Nanobody mutations against UPF0122 protein E7606_02690

The target is UPF0122 protein E7606_02690 from an Oscillospiraceae bacterium.

Target sequence: MFEKDVKELSLLLDFYGELLSERKQSVLALYYNEDFSLAEIADEIGISRQGARELIKKAEEELRHFEEKLGLVERFEEAKHRIATIRTLGEEKSLPRELTAEIEALAALFK

Starting nanobody, numbered sequentially along the chain: QVQLQESGGGLVQAGGSLRLSCAASGNISSIGLVGWYRQAPGKEREFVAAISSAGRTVYADSVKGRFTISRDNAKNTVYLQMNSLKPEDTAVYYCASGNPYYWGQGTQVTVSS

Modelled complex:
Amino acid sequence: MFEKDVKELSLLLDFYGELLSERKQSVLALYYNEDFSLAEIADEIGISRQGARELIKKAEEELRHFEEKLGLVERFEEAKHRIATIRTLGEEKSLPRELTAEIEALAALFK
Amino acid sequence: QVQLQESGGGLVQAGGSLRLSCAASGNISSIGLVGWYRQAPGKEREFVAAISSAGRTVYADSVKGRFTISRDNAKNTVYLQMNSLKPEDTAVYYCASGNPYYWGQGTQVTVSS
Repeated sequence: MFEKDVKELSLLLDFYGELLSERKQSVLALYYNEDFSLAEIADEIGISRQGARELIKKAEEELRHFEEKLGLVERFEEAKHRIATIRTLGEEKSLPRELTAEIEALAALFK
Repeated sequence: QVQLQESGGGLVQAGGSLRLSCAASGNISSIGLVGWYRQAPGKEREFVAAISSAGRTVYADSVKGRFTISRDNAKNTVYLQMNSLKPEDTAVYYCASGNPYYWGQGTQVTVSS
């Protein structure tokens, strides 16, 4: 039995989910988005519990491989960090209201 | 909304080459990660290659070394150069970008032996 990491996997699926086969996409959605157990997934798609476990594991390995090669999650997290730094500096430097508003609008895109 | 149009498919002999194009229209700011996929009759859609806006790439093992994905940002177009084609590469090829994903009609590639 393995634990679910909803936050990390959700982001990987947002960036790379379409690169997976449809069957792998479905299994991960059932497991992480719909909170199905392995037994429920096995029943839904007509395979064994061990088969469902292996399919999830393989799908997760593929998502991590895509991130290793493409780096989109890392880039997204770096952008969030830089925006947070800009917000702090903007407050410290008492930036004009118009500039502060644009910084806040940009930050909102990364919530 | 972004519309993607595939082109460049056709009939080619084994060992030959084709260059597919995926041209984007609509809002240019939504073109980021672009992927090529293929689907042969009676089979699941298969990932082929993807390229990020930064130019980083990933390939399916079945095409690595034979296919090259590239992008021309000035033309808002992604290319798939397919060399050393095999009959097993016969499929409808699709490109897709962004979220939500849009799937066009695809372009047929037929590799004769």

All structures and mutation outcomes here are computed predictions rather than measurements.

1. Problem: Binder L33 (CDR1) rests against target Y16, L70 and L72. In CDR2, R56 touches target L70 and hydrogen-bonds to the E68 and K69 backbone, while V58 meets target F66, K69 and L70. Are L33V, R56P and V58T together expected to enhance or reduce affinity? Solution: Expected to reduce it sharply, so the starting nanobody remains the baseline. No reliable binding pose emerges, perhaps because the mutations remove both nonpolar surface and hydrogen-bond donors.

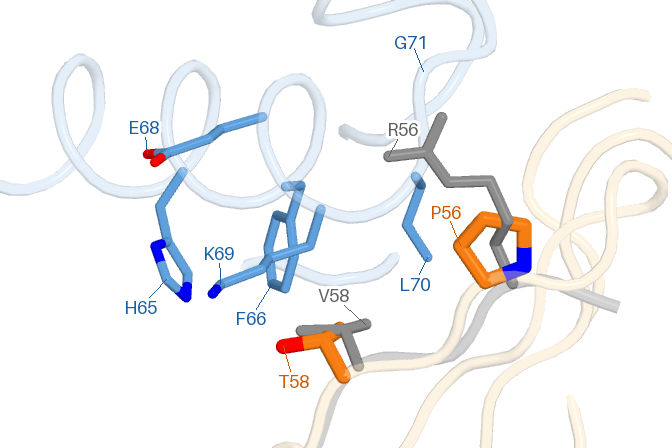
V58T and R56P near target F66, K69 and L70, with old side chains gray, new ones orange and target residues blue. The close-ups each come from a single predicted structure, whose polar contacts are dashed; the text goes by what most predictions agree on, which may be fewer bonds.

2. Problem: Binder T57 (CDR2) only grazes target K69 and L70. After T57S, does predicted binding go down? Solution: No, it stays level, and the baseline stands. Serine grazes the same residues, suggesting that threonine's methyl group adds little.

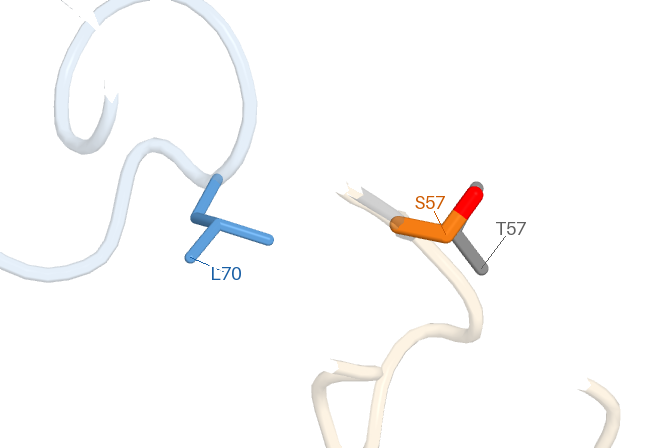
T57S beside target L70.

3. Problem: Binder L33 contacts target Y16, L70 and L72, A50 (CDR2) brushes target L19 and L70, and Y101 (CDR3) leans on target E18. Do L33V, A50R and Y101W push predicted affinity up or down? Solution: Far down, and the complex becomes uncertain. A long, charged arginine may fit poorly beside the target's leucines, though its effect is not isolated.

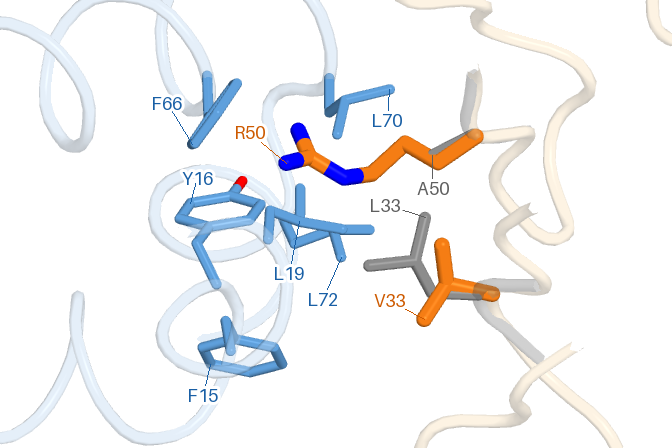
L33V and A50R overlaid on the earlier pose, near target Y16, L19, L70 and L72.

4. Problem: Binder A50 lightly touches target L19 and L70. Is A50T alone expected to be affinity-enhancing or affinity-reducing? Solution: Expected to be strongly reducing. The variant cannot be placed with confidence, which suggests that this spot has little tolerance for threonine's branching or polarity.

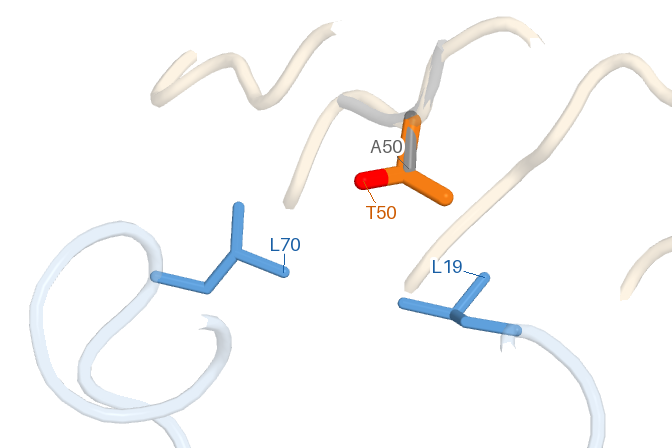
A50T overlaid on the earlier pose, near target L19 and L70.

5. Problem: Binder A54 (CDR2) just reaches target R75. Does modelled binding fall after A54L? Solution: No, it holds about steady, and the mutation is not kept. Leucine lies against target R75, and binder A50 settles onto target L19, but this extra packing brings no evident benefit.

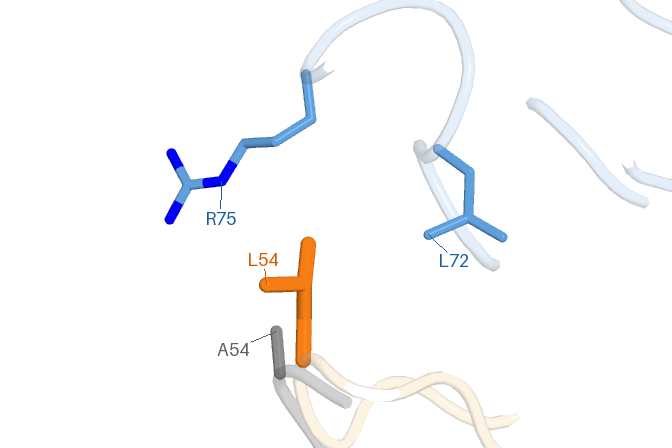
A54L beside target L72 and R75.

6. Problem: Binder S52 (CDR2) makes faint contact with target L72. Which way does S52W push predicted affinity? Solution: Steeply down. No dependable pose is found, plausibly because the large indole ring cannot fit where serine sits.

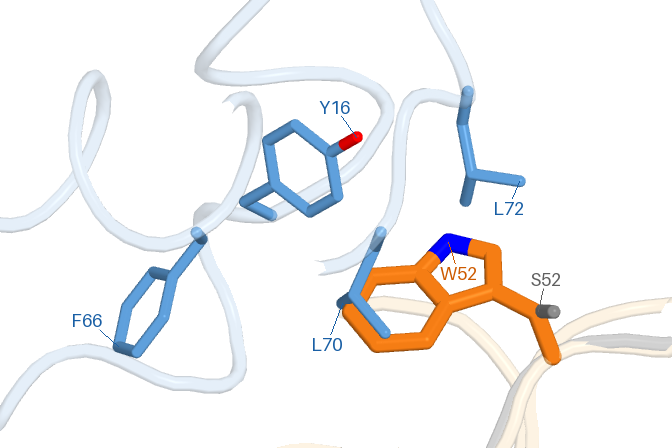
S52W overlaid on the earlier pose, near target Y16, F66, L70 and L72.

7. Problem: Binder R56 lies against target L70 and hydrogen-bonds to the backbone of target E68 and K69. Is R56N expected to enhance or reduce affinity? Solution: Expected to enhance it, and this variant becomes the baseline. Asparagine keeps the L70 contact but loses those hydrogen bonds, so the contacts do not explain the gain. A compact, neutral side chain may be easier to accommodate near the positive target K69.

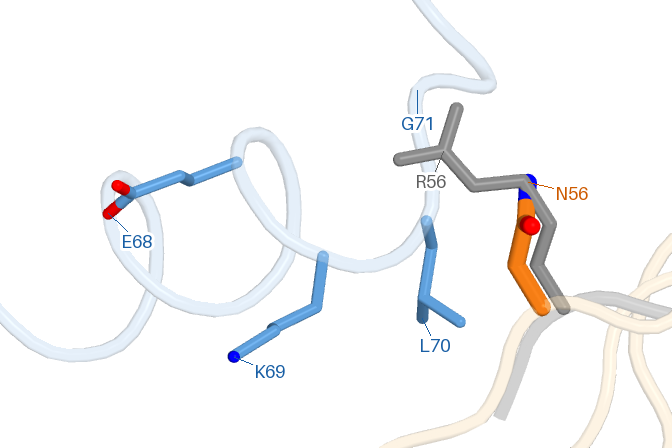
R56N beside target E68, K69 and L70.

8. Problem: Binder G32 (CDR1) skims target L72, S53 (CDR2) hydrogen-bonds to target R75, and G98 (CDR3) has no lasting contact. After G32I, S53N and G98V, does predicted binding weaken? Solution: No, it stays level, leaving the baseline unchanged. I32 meets target F15 and L72, N53 keeps the R75 bond, and V98 grazes target D14, F15 and L19. Binder N56 and Y101 gain hydrogen bonds to the target's L70 backbone and E18, respectively. Added contacts evidently need not mean a better design.

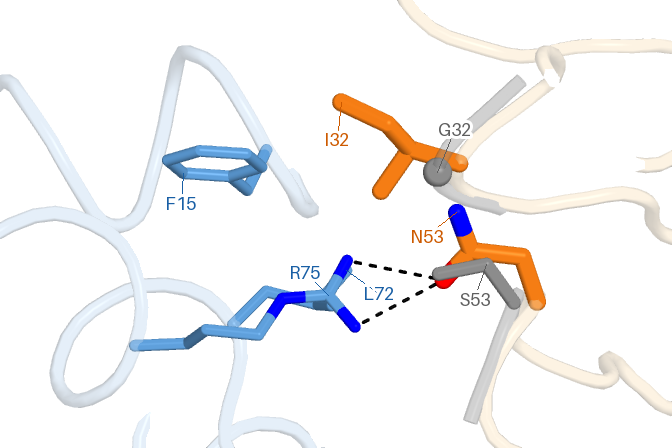
G32I and S53N near target F15, L72 and R75.

9. Problem: Binder I28 (CDR1) has no consistent contact with the target. Does I28L move predicted affinity up or down? Solution: Neither direction, it seems, and the baseline stands. Binder N56 gains a hydrogen bond to the target's L70 backbone, but leucine stays off the interface, probably explaining the level result.

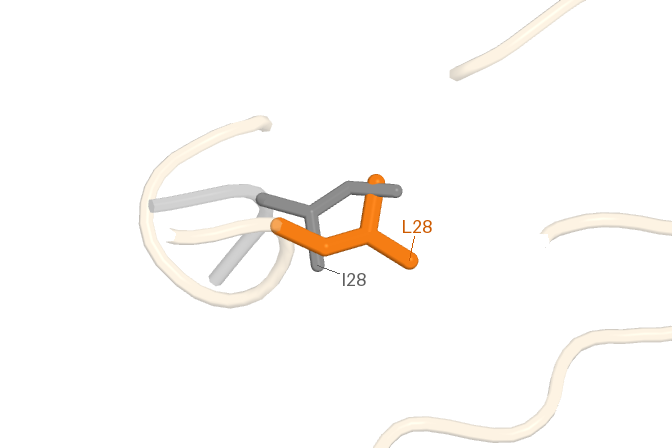
I28L, with no target residue close enough to be drawn.

10. Problem: Binder G32 brushes target L72, S52 brushes target L70 and L72, and N99 (CDR3) has no stable partner. Are G32I, S52T and N99G expected to raise or lower affinity? Solution: Expected to raise it, and all three join the baseline. I32 now presses on target L72 and T52 on both leucines, while G99 stays free. Binder N56 bonds to the target's L70 backbone, though binder L33 loses its L70 contact. Better coverage of the leucines may help, but no single mutation can take the credit.

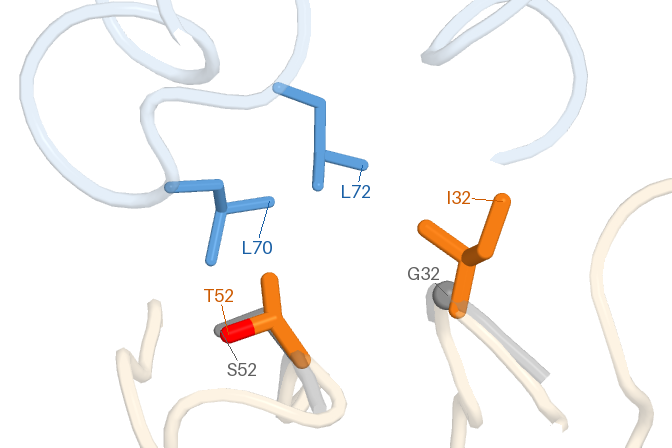
S52T and G32I beside target L70 and L72.

11. Problem: Binder T52 rests on target L70 and L72, V58 rests on target F66, K69 and L70, and Y101 now lacks a steady contact. Does predicted binding drop after T52L, V58G and Y101F? Solution: Yes, greatly, and no trustworthy pose remains. Glycine removes valine's packing surface and leucine may crowd position 52, so either could contribute.

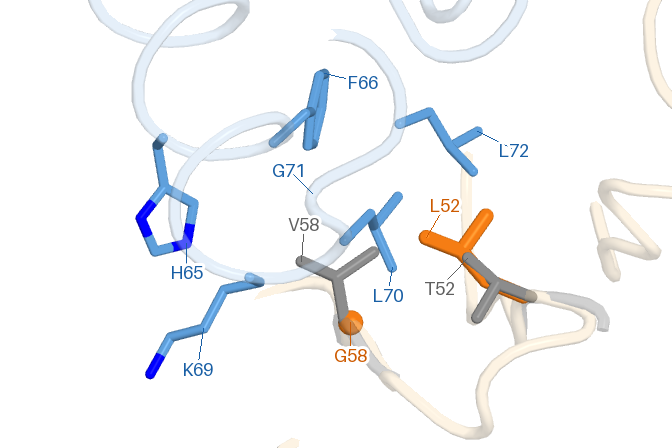
T52L and V58G overlaid on the earlier pose, near target F66, K69, L70 and L72.

12. Problem: Binder T52 covers target L70 and L72, S53 bonds to target R75, and Y101 is unengaged. Do T52N, S53P and Y101M push computed affinity up or down? Solution: Far down. N52 touches target L70 and bonds to its backbone, while binder N56 loses that bond. M101 reaches target E18, and binder L33 regains target L70. However, N52 leaves target L72 and proline cannot keep the R75 hydrogen bond, losses that may outweigh the gains.

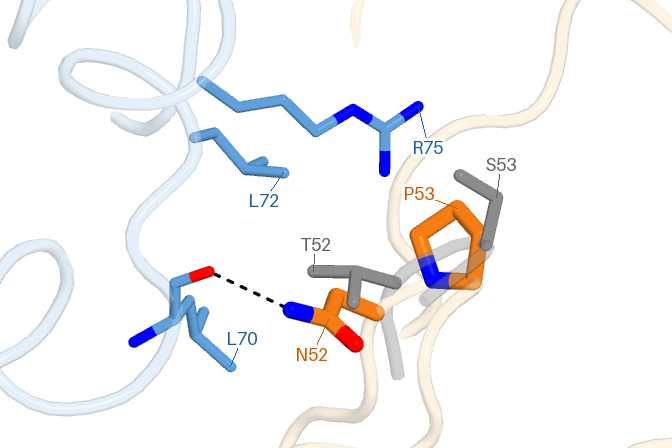
T52N and S53P near target L70, L72 and R75.

13. Problem: Binder A54 grazes target R75, V58 sits against target F66, K69 and L70, and Y101 has no regular partner. Are A54W, V58Y and Y101R expected to enhance or reduce affinity? Solution: Expected to reduce it. W54 lies on target L72 and R75, Y58 adds packing and a hydrogen bond with target H65, and R101 stays free. Binder S53 loses its bond to target R75, so the bulky rings may be disturbing the fit of CDR2.

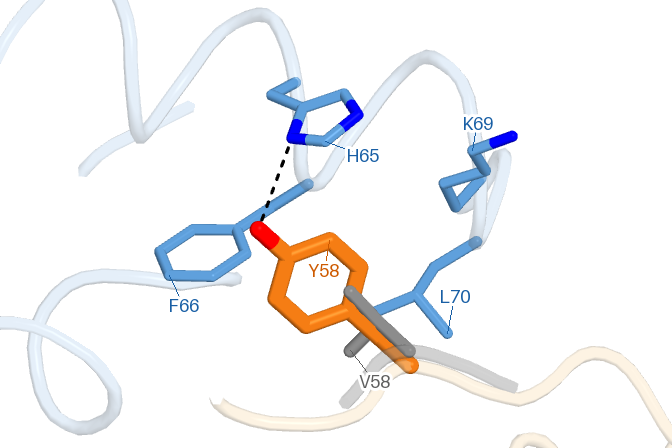
V58Y beside target H65, F66, K69 and L70.

14. Problem: Binder L33 touches target L72, T52 touches target L70 and L72, and Y101 makes no lasting contact. After L33F, T52G and Y101K, does modelled binding go down? Solution: Yes, by a wide margin. F33 adds target L19, K101 forms a salt bridge with target E18, and binder framework residue E44 meets target S21. Yet G52 scarcely reaches target L70, and binder N56 shifts its backbone bond to target K69. Lost packing at position 52 is a plausible cause.

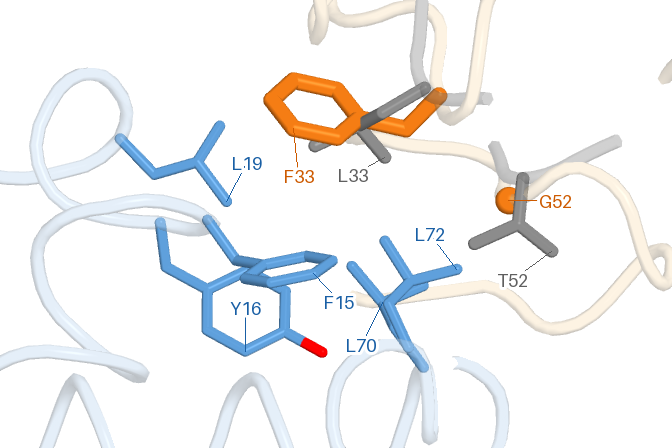
L33F and T52G near target L19, L70 and L72.

15. Problem: Binder L33 contacts target L72, S53 bonds to target R75, and V58 contacts target F66, K69 and L70. Where do L33G, S53A and V58L send predicted affinity? Solution: Sharply down, with no convincing pose. Removing a nonpolar side chain and a hydrogen-bonding hydroxyl while reshaping position 58 probably disrupts too much at once.

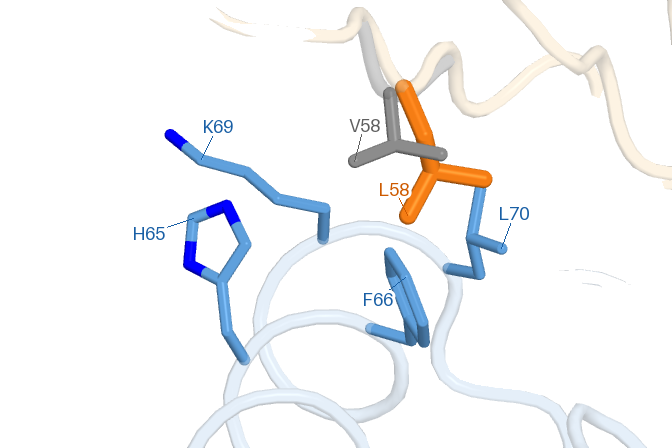
V58L overlaid on the earlier pose, near target F66, K69 and L70.

16. Problem: Binder S53 hydrogen-bonds to target R75, while I28 and Y101 have no persistent target contacts. Are I28L, S53N and Y101G expected to be enhancing or reducing for affinity? Solution: Expected to be enhancing, and all three enter the baseline. N53 keeps the R75 bond, and L28 and G101 remain unengaged, so the contacts offer no explanation. I28L and S53N each appear in earlier level variants, but on a different baseline, so Y101G cannot be singled out.

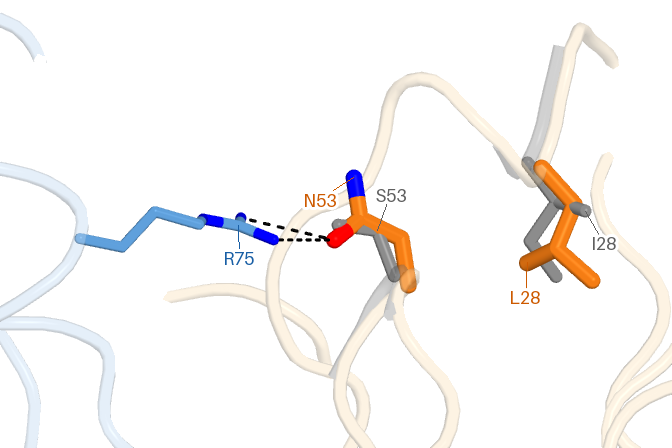
S53N and I28L, shown with target R75.

17. Problem: Binder L33 leans on target L72, T52 leans on target L70 and L72, and G99 now skims target E18. Does predicted binding decline after L33S, T52I and G99W? Solution: Yes, severely. I52 keeps both leucine contacts, and W99 meets target F15, E18 and L19, bonding to the F15 backbone. Binder N56 bonds to the target's K69 backbone, and binder P100 replaces Y37 against target E18. However, S33 disengages, and binder N53 and E44 lose hydrogen bonds to target R75 and the R23 backbone, respectively. The new CDR3 contacts may come at the expense of more useful ones.

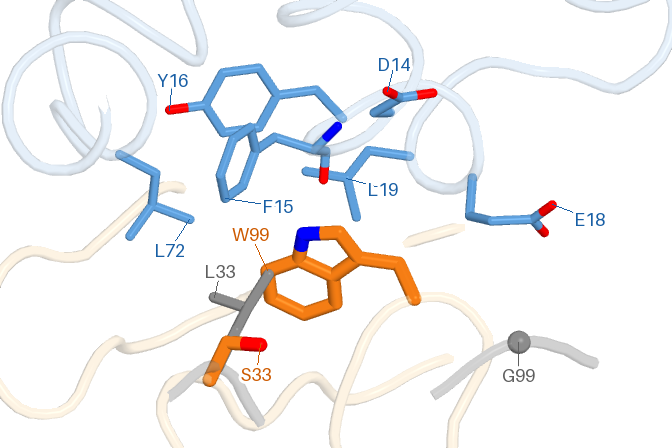
G99W and L33S near target F15, E18, L19 and L72, with the old binder overlaid on the new pose.

18. Problem: Binder L33 meets target L72, V58 meets target F66, K69 and L70, and G98 brushes target E18. Do L33V, V58I and G98I push predicted affinity up or down? Solution: Far down, and the binding pose is unresolved. All three new side chains are nonpolar, suggesting that shape or loop flexibility matters as well as hydrophobicity.

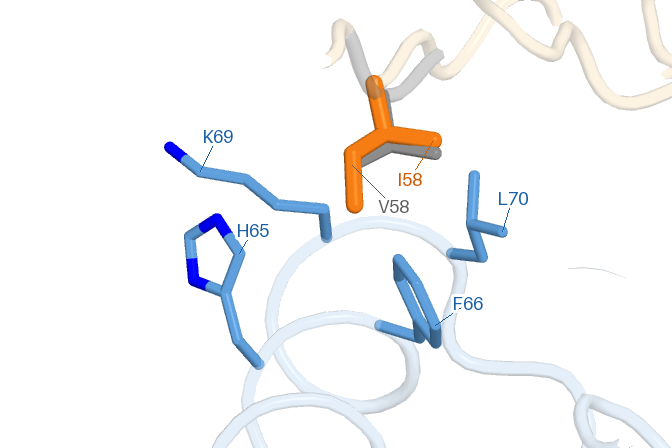
V58I beside target F66, K69 and L70.

19. Problem: Binder L33 rests on target L72, N56 rests on target L70, and G98 grazes target E18. Are L33Y, N56D and G98L expected to enhance or reduce affinity? Solution: Expected to reduce it. Y33 contacts target L19 and L72 and bonds to the F15 backbone, D56 keeps target L70, and L98 reaches target F15. Binder E44 loses its bond to the target's R23 backbone. Added bulk or a new charge beside a leucine may be responsible.

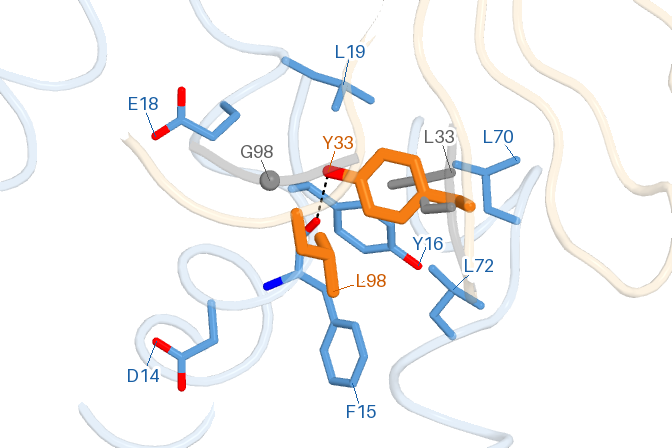
L33Y and G98L near target F15, E18, L19 and L72.

The best design overall is variant 16, which carries I28L, G32I, S52T, S53N, R56N, N99G and Y101G. It is predicted to bind far better than the starting nanobody, with a confidently modelled interface.

Final sequence: QVQLQESGGGLVQAGGSLRLSCAASGNLSSIILVGWYRQAPGKEREFVAAITNAGNTVYADSVKGRFTISRDNAKNTVYLQMNSLKPEDTAVYYCASGGPGYWGQGTQVTVSS

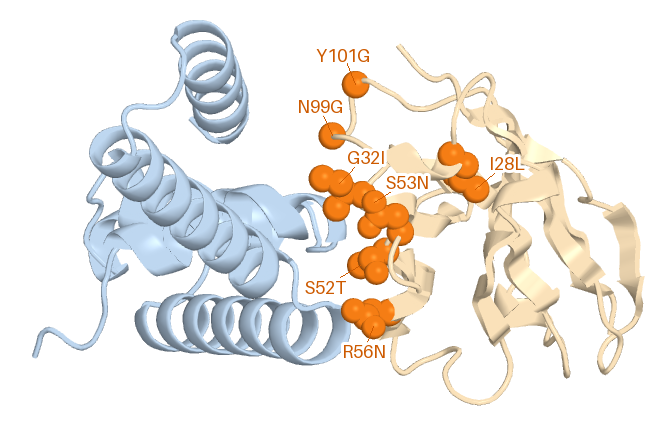
The whole final complex, with the target pale blue, the binder pale orange and side chains that differ from the start as orange spheres.

The predictions favor closely fitted, mostly nonpolar packing on the target's helices. Binder I32 and L33 cover target L72, T52 spans target L70 and L72, and V58 meets target F66, K69 and L70. The framework also takes part: binder Y37 lies on target E18 and L19, F47 lies on target L19 and F66, and E44 bonds to the backbone of target E22 and R23 despite E22's like charge.

Among polar binder residues, the predictions favor a neutral asparagine over arginine at 56, the only gain traced to a single mutation, and a hydrogen-bond partner for target R75 at 53, either serine or asparagine. CDR3 needs little direct contact, with glycines at 98, 99 and 101.

They argue against threonine in place of the small A50 and against tryptophan at 52. Every variant that replaces binder L33, T52 or V58 also fares worse, though always alongside other mutations. Keeping those residues looks safer than adding bulk for extra contacts.